# Designing a minibinder against the chloroplast ATP synthase delta subunit

The target was the delta subunit of chloroplast ATP synthase from Oryzinae, the rice group. Its site was a mostly helical surface, with hydrophobic side chains flanked by acidic and polar ones.

Target sequence: MATLRLTSGYATALSEVASENGTLEATVSDLEKLEKIFAEESIAEFFDNPTVPRDEKGQLIDEIAKSSELQPHIINFLNVVVDNGRAGLMTQIVREFENAYNTLTGTEVATVTSVVQLESQDLSQIAQQVQNLTGAKNVRIKTRIDPELIAGFTIQYGRDGSSLIDMSVRKQIEEIASEFEMPAVTLDA

Starting binder, 66 residues: MEVSFFAPSSERVERIEERVERFIKRSKNPRTVLLFVRILFIILGADNPEEEYEIARRLLEKAEKQ

Every structure and outcome here was predicted by computation, and none came from an assay.

At the start, binder helix 3 laid L35, F36, I39, I42 and I43 against a patch that included target I37, I43, F46, L60 and I64. Helix 2 added F23 and R19. Each candidate was built on, and compared with, the incumbent, meaning the best design so far.

## 1. I39N and I42M

This pair was predicted to be very harmful, leaving no reliable binding pose. In binder helix 3, I39 had sat among target I37, I43, L60 and I64, while I42 lay against target K36 and I37. Burying asparagine's polar amide there was plausibly costly, though methionine may have contributed.

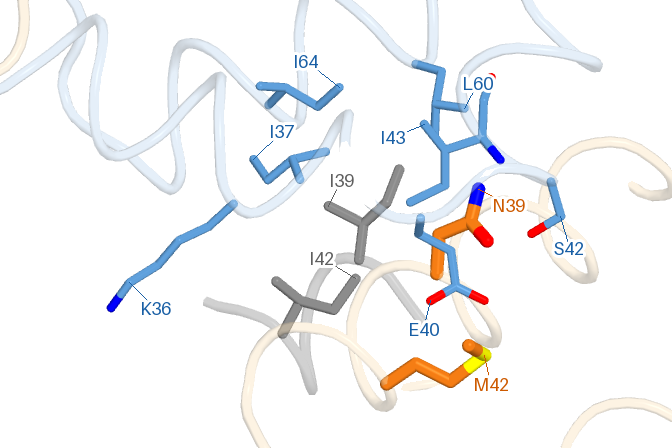
I39N and I42M laid onto the earlier pose near target K36, I37, L60 and I64, with old side chains gray, new ones orange and target residues blue. Here and below, any dashes link polar atoms that lie close in one sampled model; the text counts only contacts that most of the models share.

## 2. F23Q, N29Y and F36M

Together these were predicted to be harmful, and the binder's placement became uncertain. Binder F23 had covered target Q59, L60 and E63, and F36 shared the last two. Loop residue N29 only grazed target E56. Losing two neighboring aromatic rings probably thinned the packing.

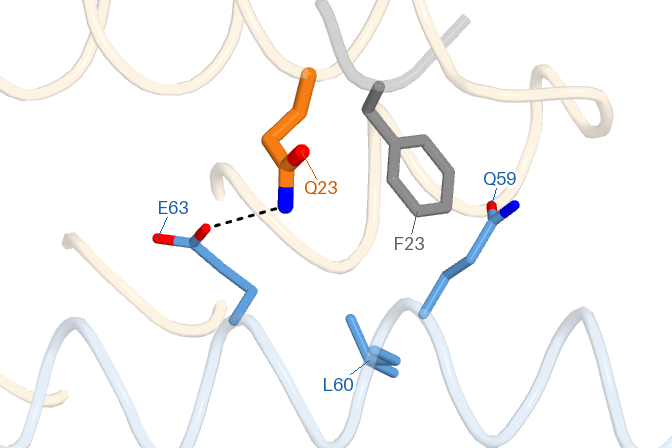
F23Q beside target Q59, L60 and E63.

## 3. R26V, S27A and I39M

The prediction for this trio was strongly harmful, with no dependable pose. Binder R26 had merely brushed target Q59, but S27 had hydrogen-bonded to target E56, which alanine's side chain cannot do. Flexible methionine may also have fitted the hydrophobic patch less well than branched I39.

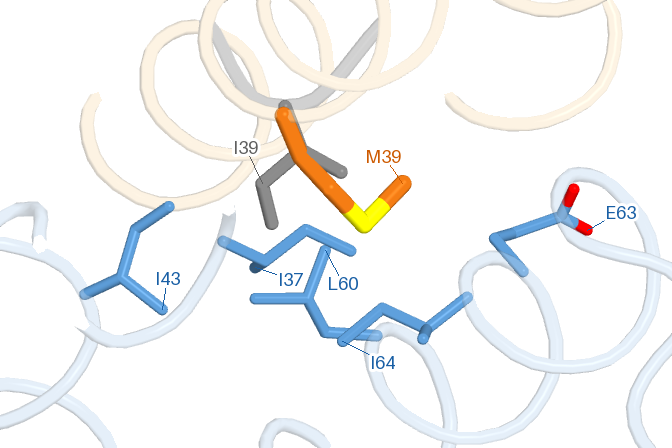
I39M with target I37, I43, L60, E63 and I64.

## 4. R19Y, F23M and L35D

These substitutions were predicted to be very harmful too, and no convincing complex formed. Tyrosine could not reproduce binder R19's salt bridge to target E63, and methionine removed the ring at 23. Aspartate brought a charge to where L35 had met target S42, I43, F46 and L60, a likely penalty among mostly nonpolar neighbors.

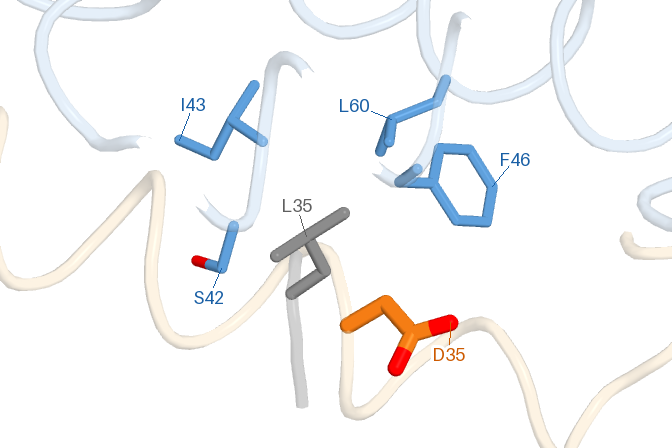
L35D laid onto the earlier pose near target S42, I43, F46 and L60.

## 5. I39V and I43L

This candidate was predicted to be helpful and became the incumbent. The smaller V39 kept target I37 and I64 but gave up target I43 and L60. Binder L43 kept target I37 and also reached K33 and S67.

Elsewhere, binder R38 gained packing against target E40, while R19 lost its salt bridge and F23 lost target L60. Reshaping helix 3 while keeping it aliphatic may have seated it better, but neither substitution was tested alone.

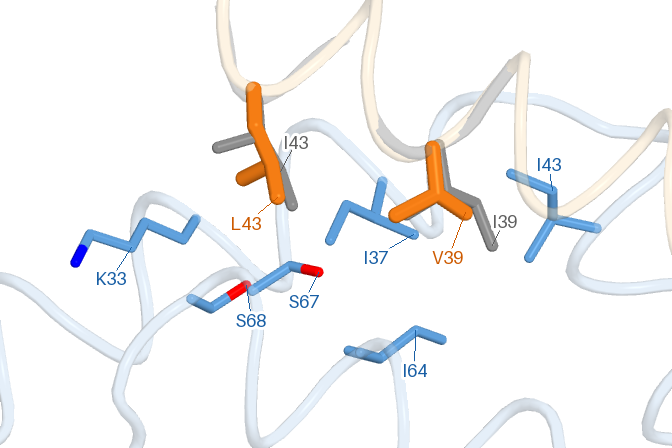
I39V and I43L near target K33, I37, I43, I64 and S67, with the old binder laid onto the new pose.

## 6. E2D, N29W and R38F

A very harmful effect was predicted, without a trustworthy pose. Binder E2, in helix 1, had no lasting target contact, and N29 had little. R38, however, had both packed and paired its charge with target E40. Phenylalanine cannot form that salt bridge, which offered the simplest explanation.

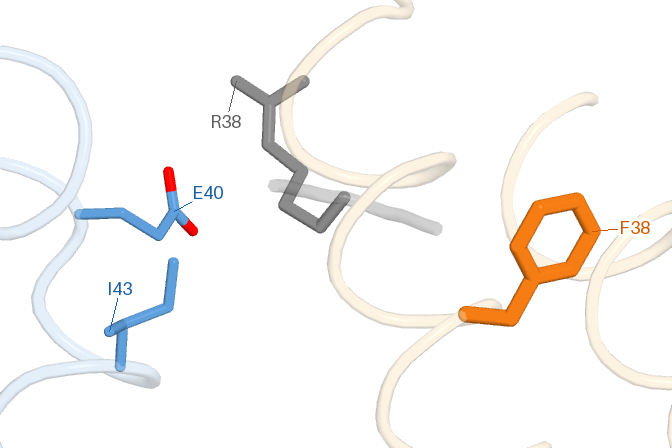
R38F laid onto the earlier pose near target E40 and I43.

## 7. F36E and L43Y

The two were predicted to be severely harmful, leaving the docking unresolved. Glutamate replaced binder F36's ring with a negative charge beside hydrophobic target L60 and acidic E63, probably a poor match for both. Tyrosine also added bulk where L43 had met target K33, I37 and S67.

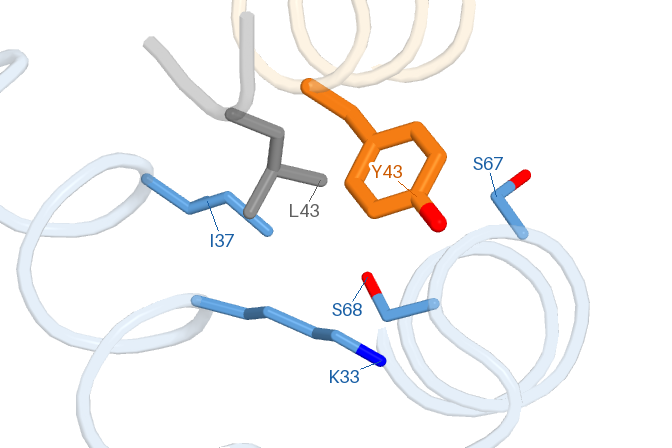
L43Y with target K33, I37, S67 and S68.

## 8. V39F and L40I

This pair was predicted to be very harmful, and the binder found no settled position. Binder L40 had only skimmed target S67, whereas V39 rested on target I37 and I64. A phenyl ring may have been too large for that space.

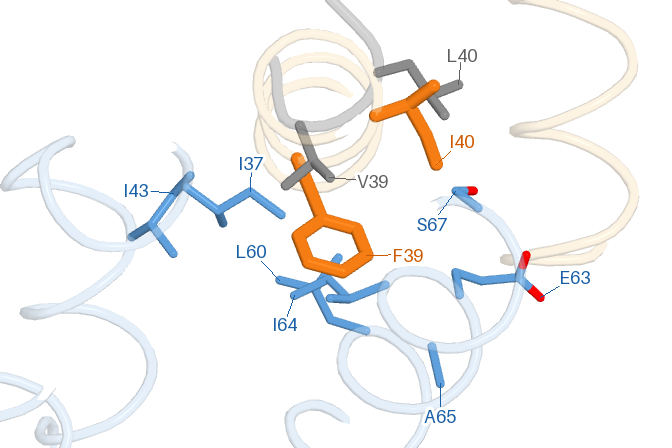
V39F and L40I laid onto the earlier pose near target I37, L60, I64 and S67.

## 9. F23I, N29I and F36Y

Here too the prediction was strongly harmful, with no credible pose. Isoleucine removed binder F23's flat surface against target Q59 and E63, and tyrosine added a hydroxyl where F36 met target L60 and E63. Either could have disturbed the fit, as could the change at peripheral N29.

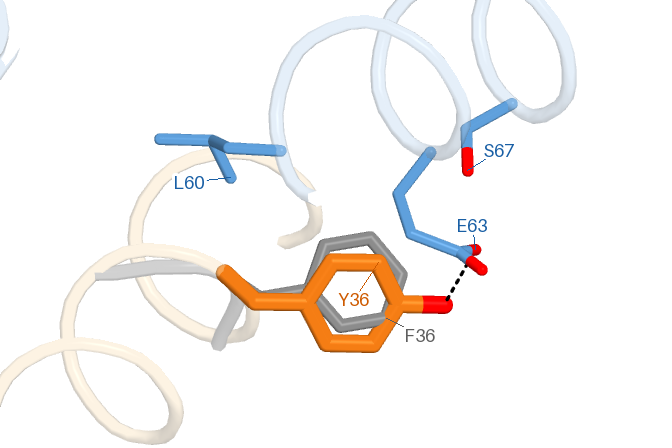
F36Y beside target L60, E63 and S67.

## 10. S27V

On its own, S27V was predicted to be helpful, giving a new incumbent. This binder loop position traded a hydrogen bond to target E56 for packing against E56 and Q59. Binder R19 regained its salt bridge to target E63, while R26 lost a backbone hydrogen bond with target Q59 and a salt bridge to D62.

Glutamate and glutamine have nonpolar stems, and covering them with valine apparently outweighed the lost polar contacts.

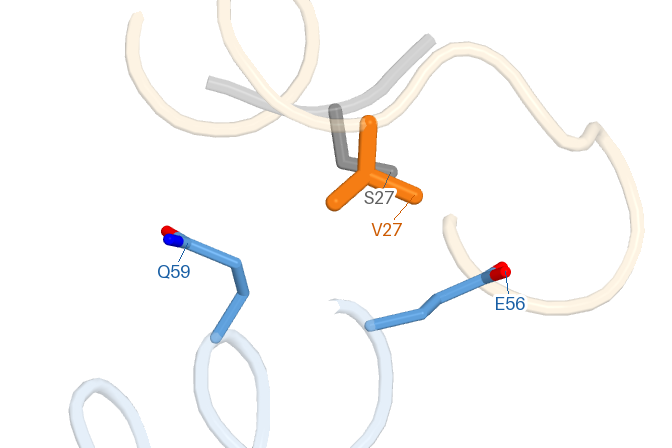
S27V beside target E56 and Q59.

## 11. N29Y, T32V and L43Y

This combination was predicted to be very harmful and yielded no reliable arrangement. Binder T32, in helix 3, had packed against target F46 and E56 and hydrogen-bonded to E56. Valine has a similar shape but lacks the hydroxyl. The tyrosines may also have crowded target E56, which N29 now touched, and the surface around target I37.

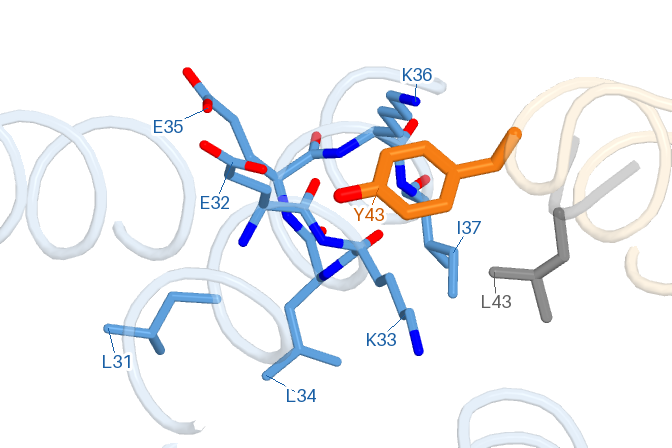
L43Y laid onto the earlier pose near target K33, K36 and I37.

## 12. F23Y, R26V and L43A

The prediction was again very harmful, this time with a shifted pose. Binder Y23 kept target Q59 and hydrogen-bonded to E63. V26 removed a positive charge near target K66 but scarcely reached the surface, and A43 lost target K33 and I37, retaining only S67.

Binder R22, K28 and F36 made new contacts, but T32 let go of target E56 and V27 left Q59. The new interactions apparently could not replace the old ones.

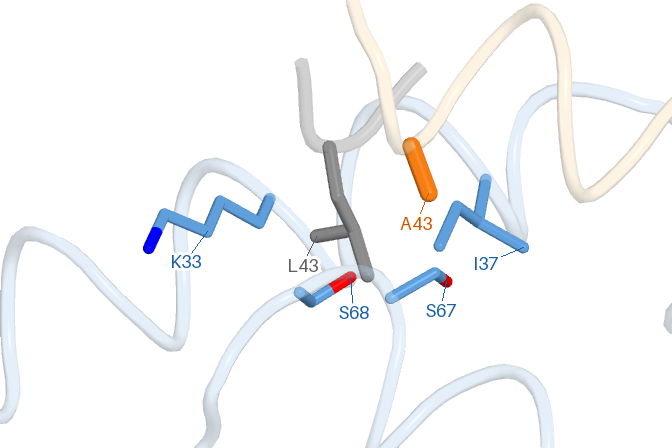
L43A with target K33, I37, S67 and S68.

## 13. V3E, N29S and L35A

These three were predicted to be helpful and were carried forward. Each reduced its own contacts: binder E3 lost target V116, S29 only grazed E56, and A35 kept F46 but left S42. Binder T32 and L43 also shed some packing.

Meanwhile, binder R31 hydrogen-bonded to target T51, including its backbone, and packed against V52. Smaller side chains may have let helix 3 approach that loop, although no single substitution could be credited.

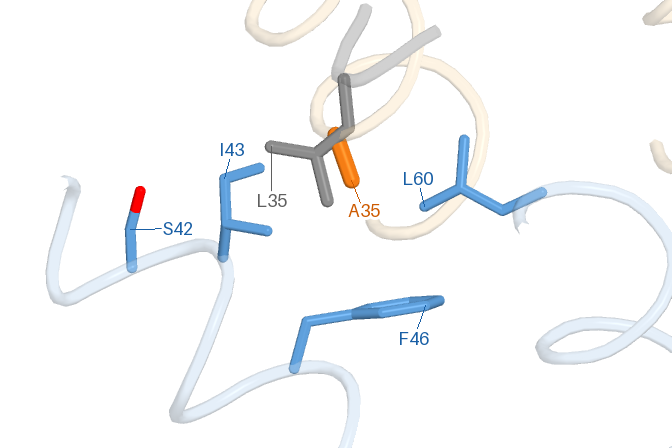
L35A with target S42, I43, F46 and L60.

## 14. K62E

K62E was predicted to be harmless but no better, so the incumbent stayed. Neither lysine nor glutamate at this position in binder helix 4 made steady target contact, which probably explained why reversing the charge mattered so little.

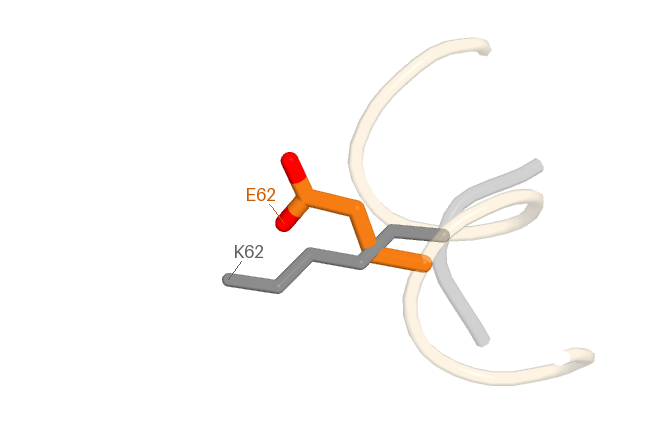
K62E, with no target residue close enough to be drawn.

## 15. I24Y

This single substitution was predicted to be very harmful. Neither side chain at this position in binder helix 2 steadily touched the target, and F23 and S29 even gained contacts with target L60 and E56, respectively. The contacts did not explain the result, though tyrosine might have disrupted the binder's own packing.

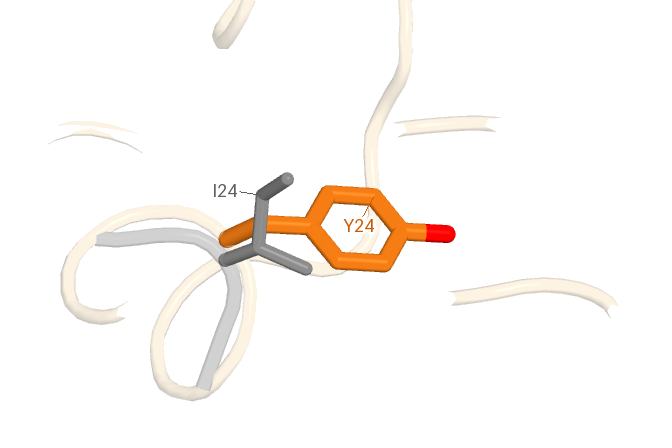
I24Y, with no target residue near enough to be shown.

## What the predictions favored

Candidate 13 was the best design overall, predicted to be far better than the start, with a confidently modelled interface. It carried V3E, S27V, N29S, L35A, I39V and I43L.

Final sequence: MEESFFAPSSERVERIEERVERFIKRVKSPRTVLAFVRVLFILLGADNPEEEYEIARRLLEKAEKQ

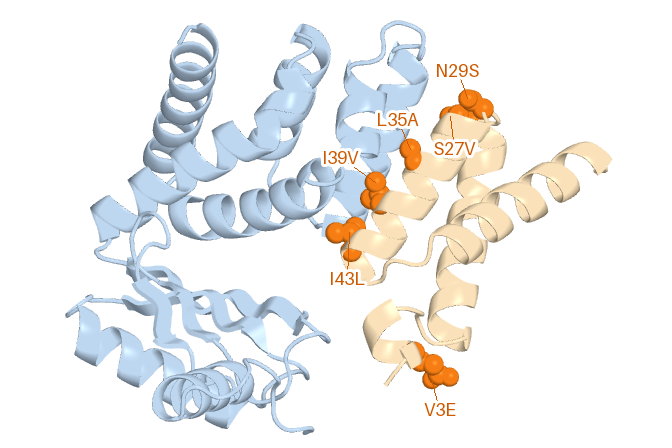
The final complex, with the target pale blue, the binder pale orange and side chains that differ from the start as orange spheres.

The predictions favored an aliphatic center, with binder V39, I42 and L43 around target I37, V39 also reaching target I43 and I64, and small A35 against F46. Beside it, binder F23 and F36 covered the stretch of target Q59, L60 and E63. Valine at 27, against target E56 and Q59, was the only gain traced to one substitution.

The rim favored polar partners: binder R19 and R26 for target E63, R38 for E40, R31 for T51, and T32's hydroxyl for E56.

The predictions argued against acids at binder positions 35 and 36, polar or larger residues at 39, tyrosine or alanine at 43, and replacing either interface phenylalanine, T32 or R38. Those warnings came from combined substitutions and remained tentative. Tyrosine at 24 was predicted to be harmful alone, so even positions away from the interface called for care.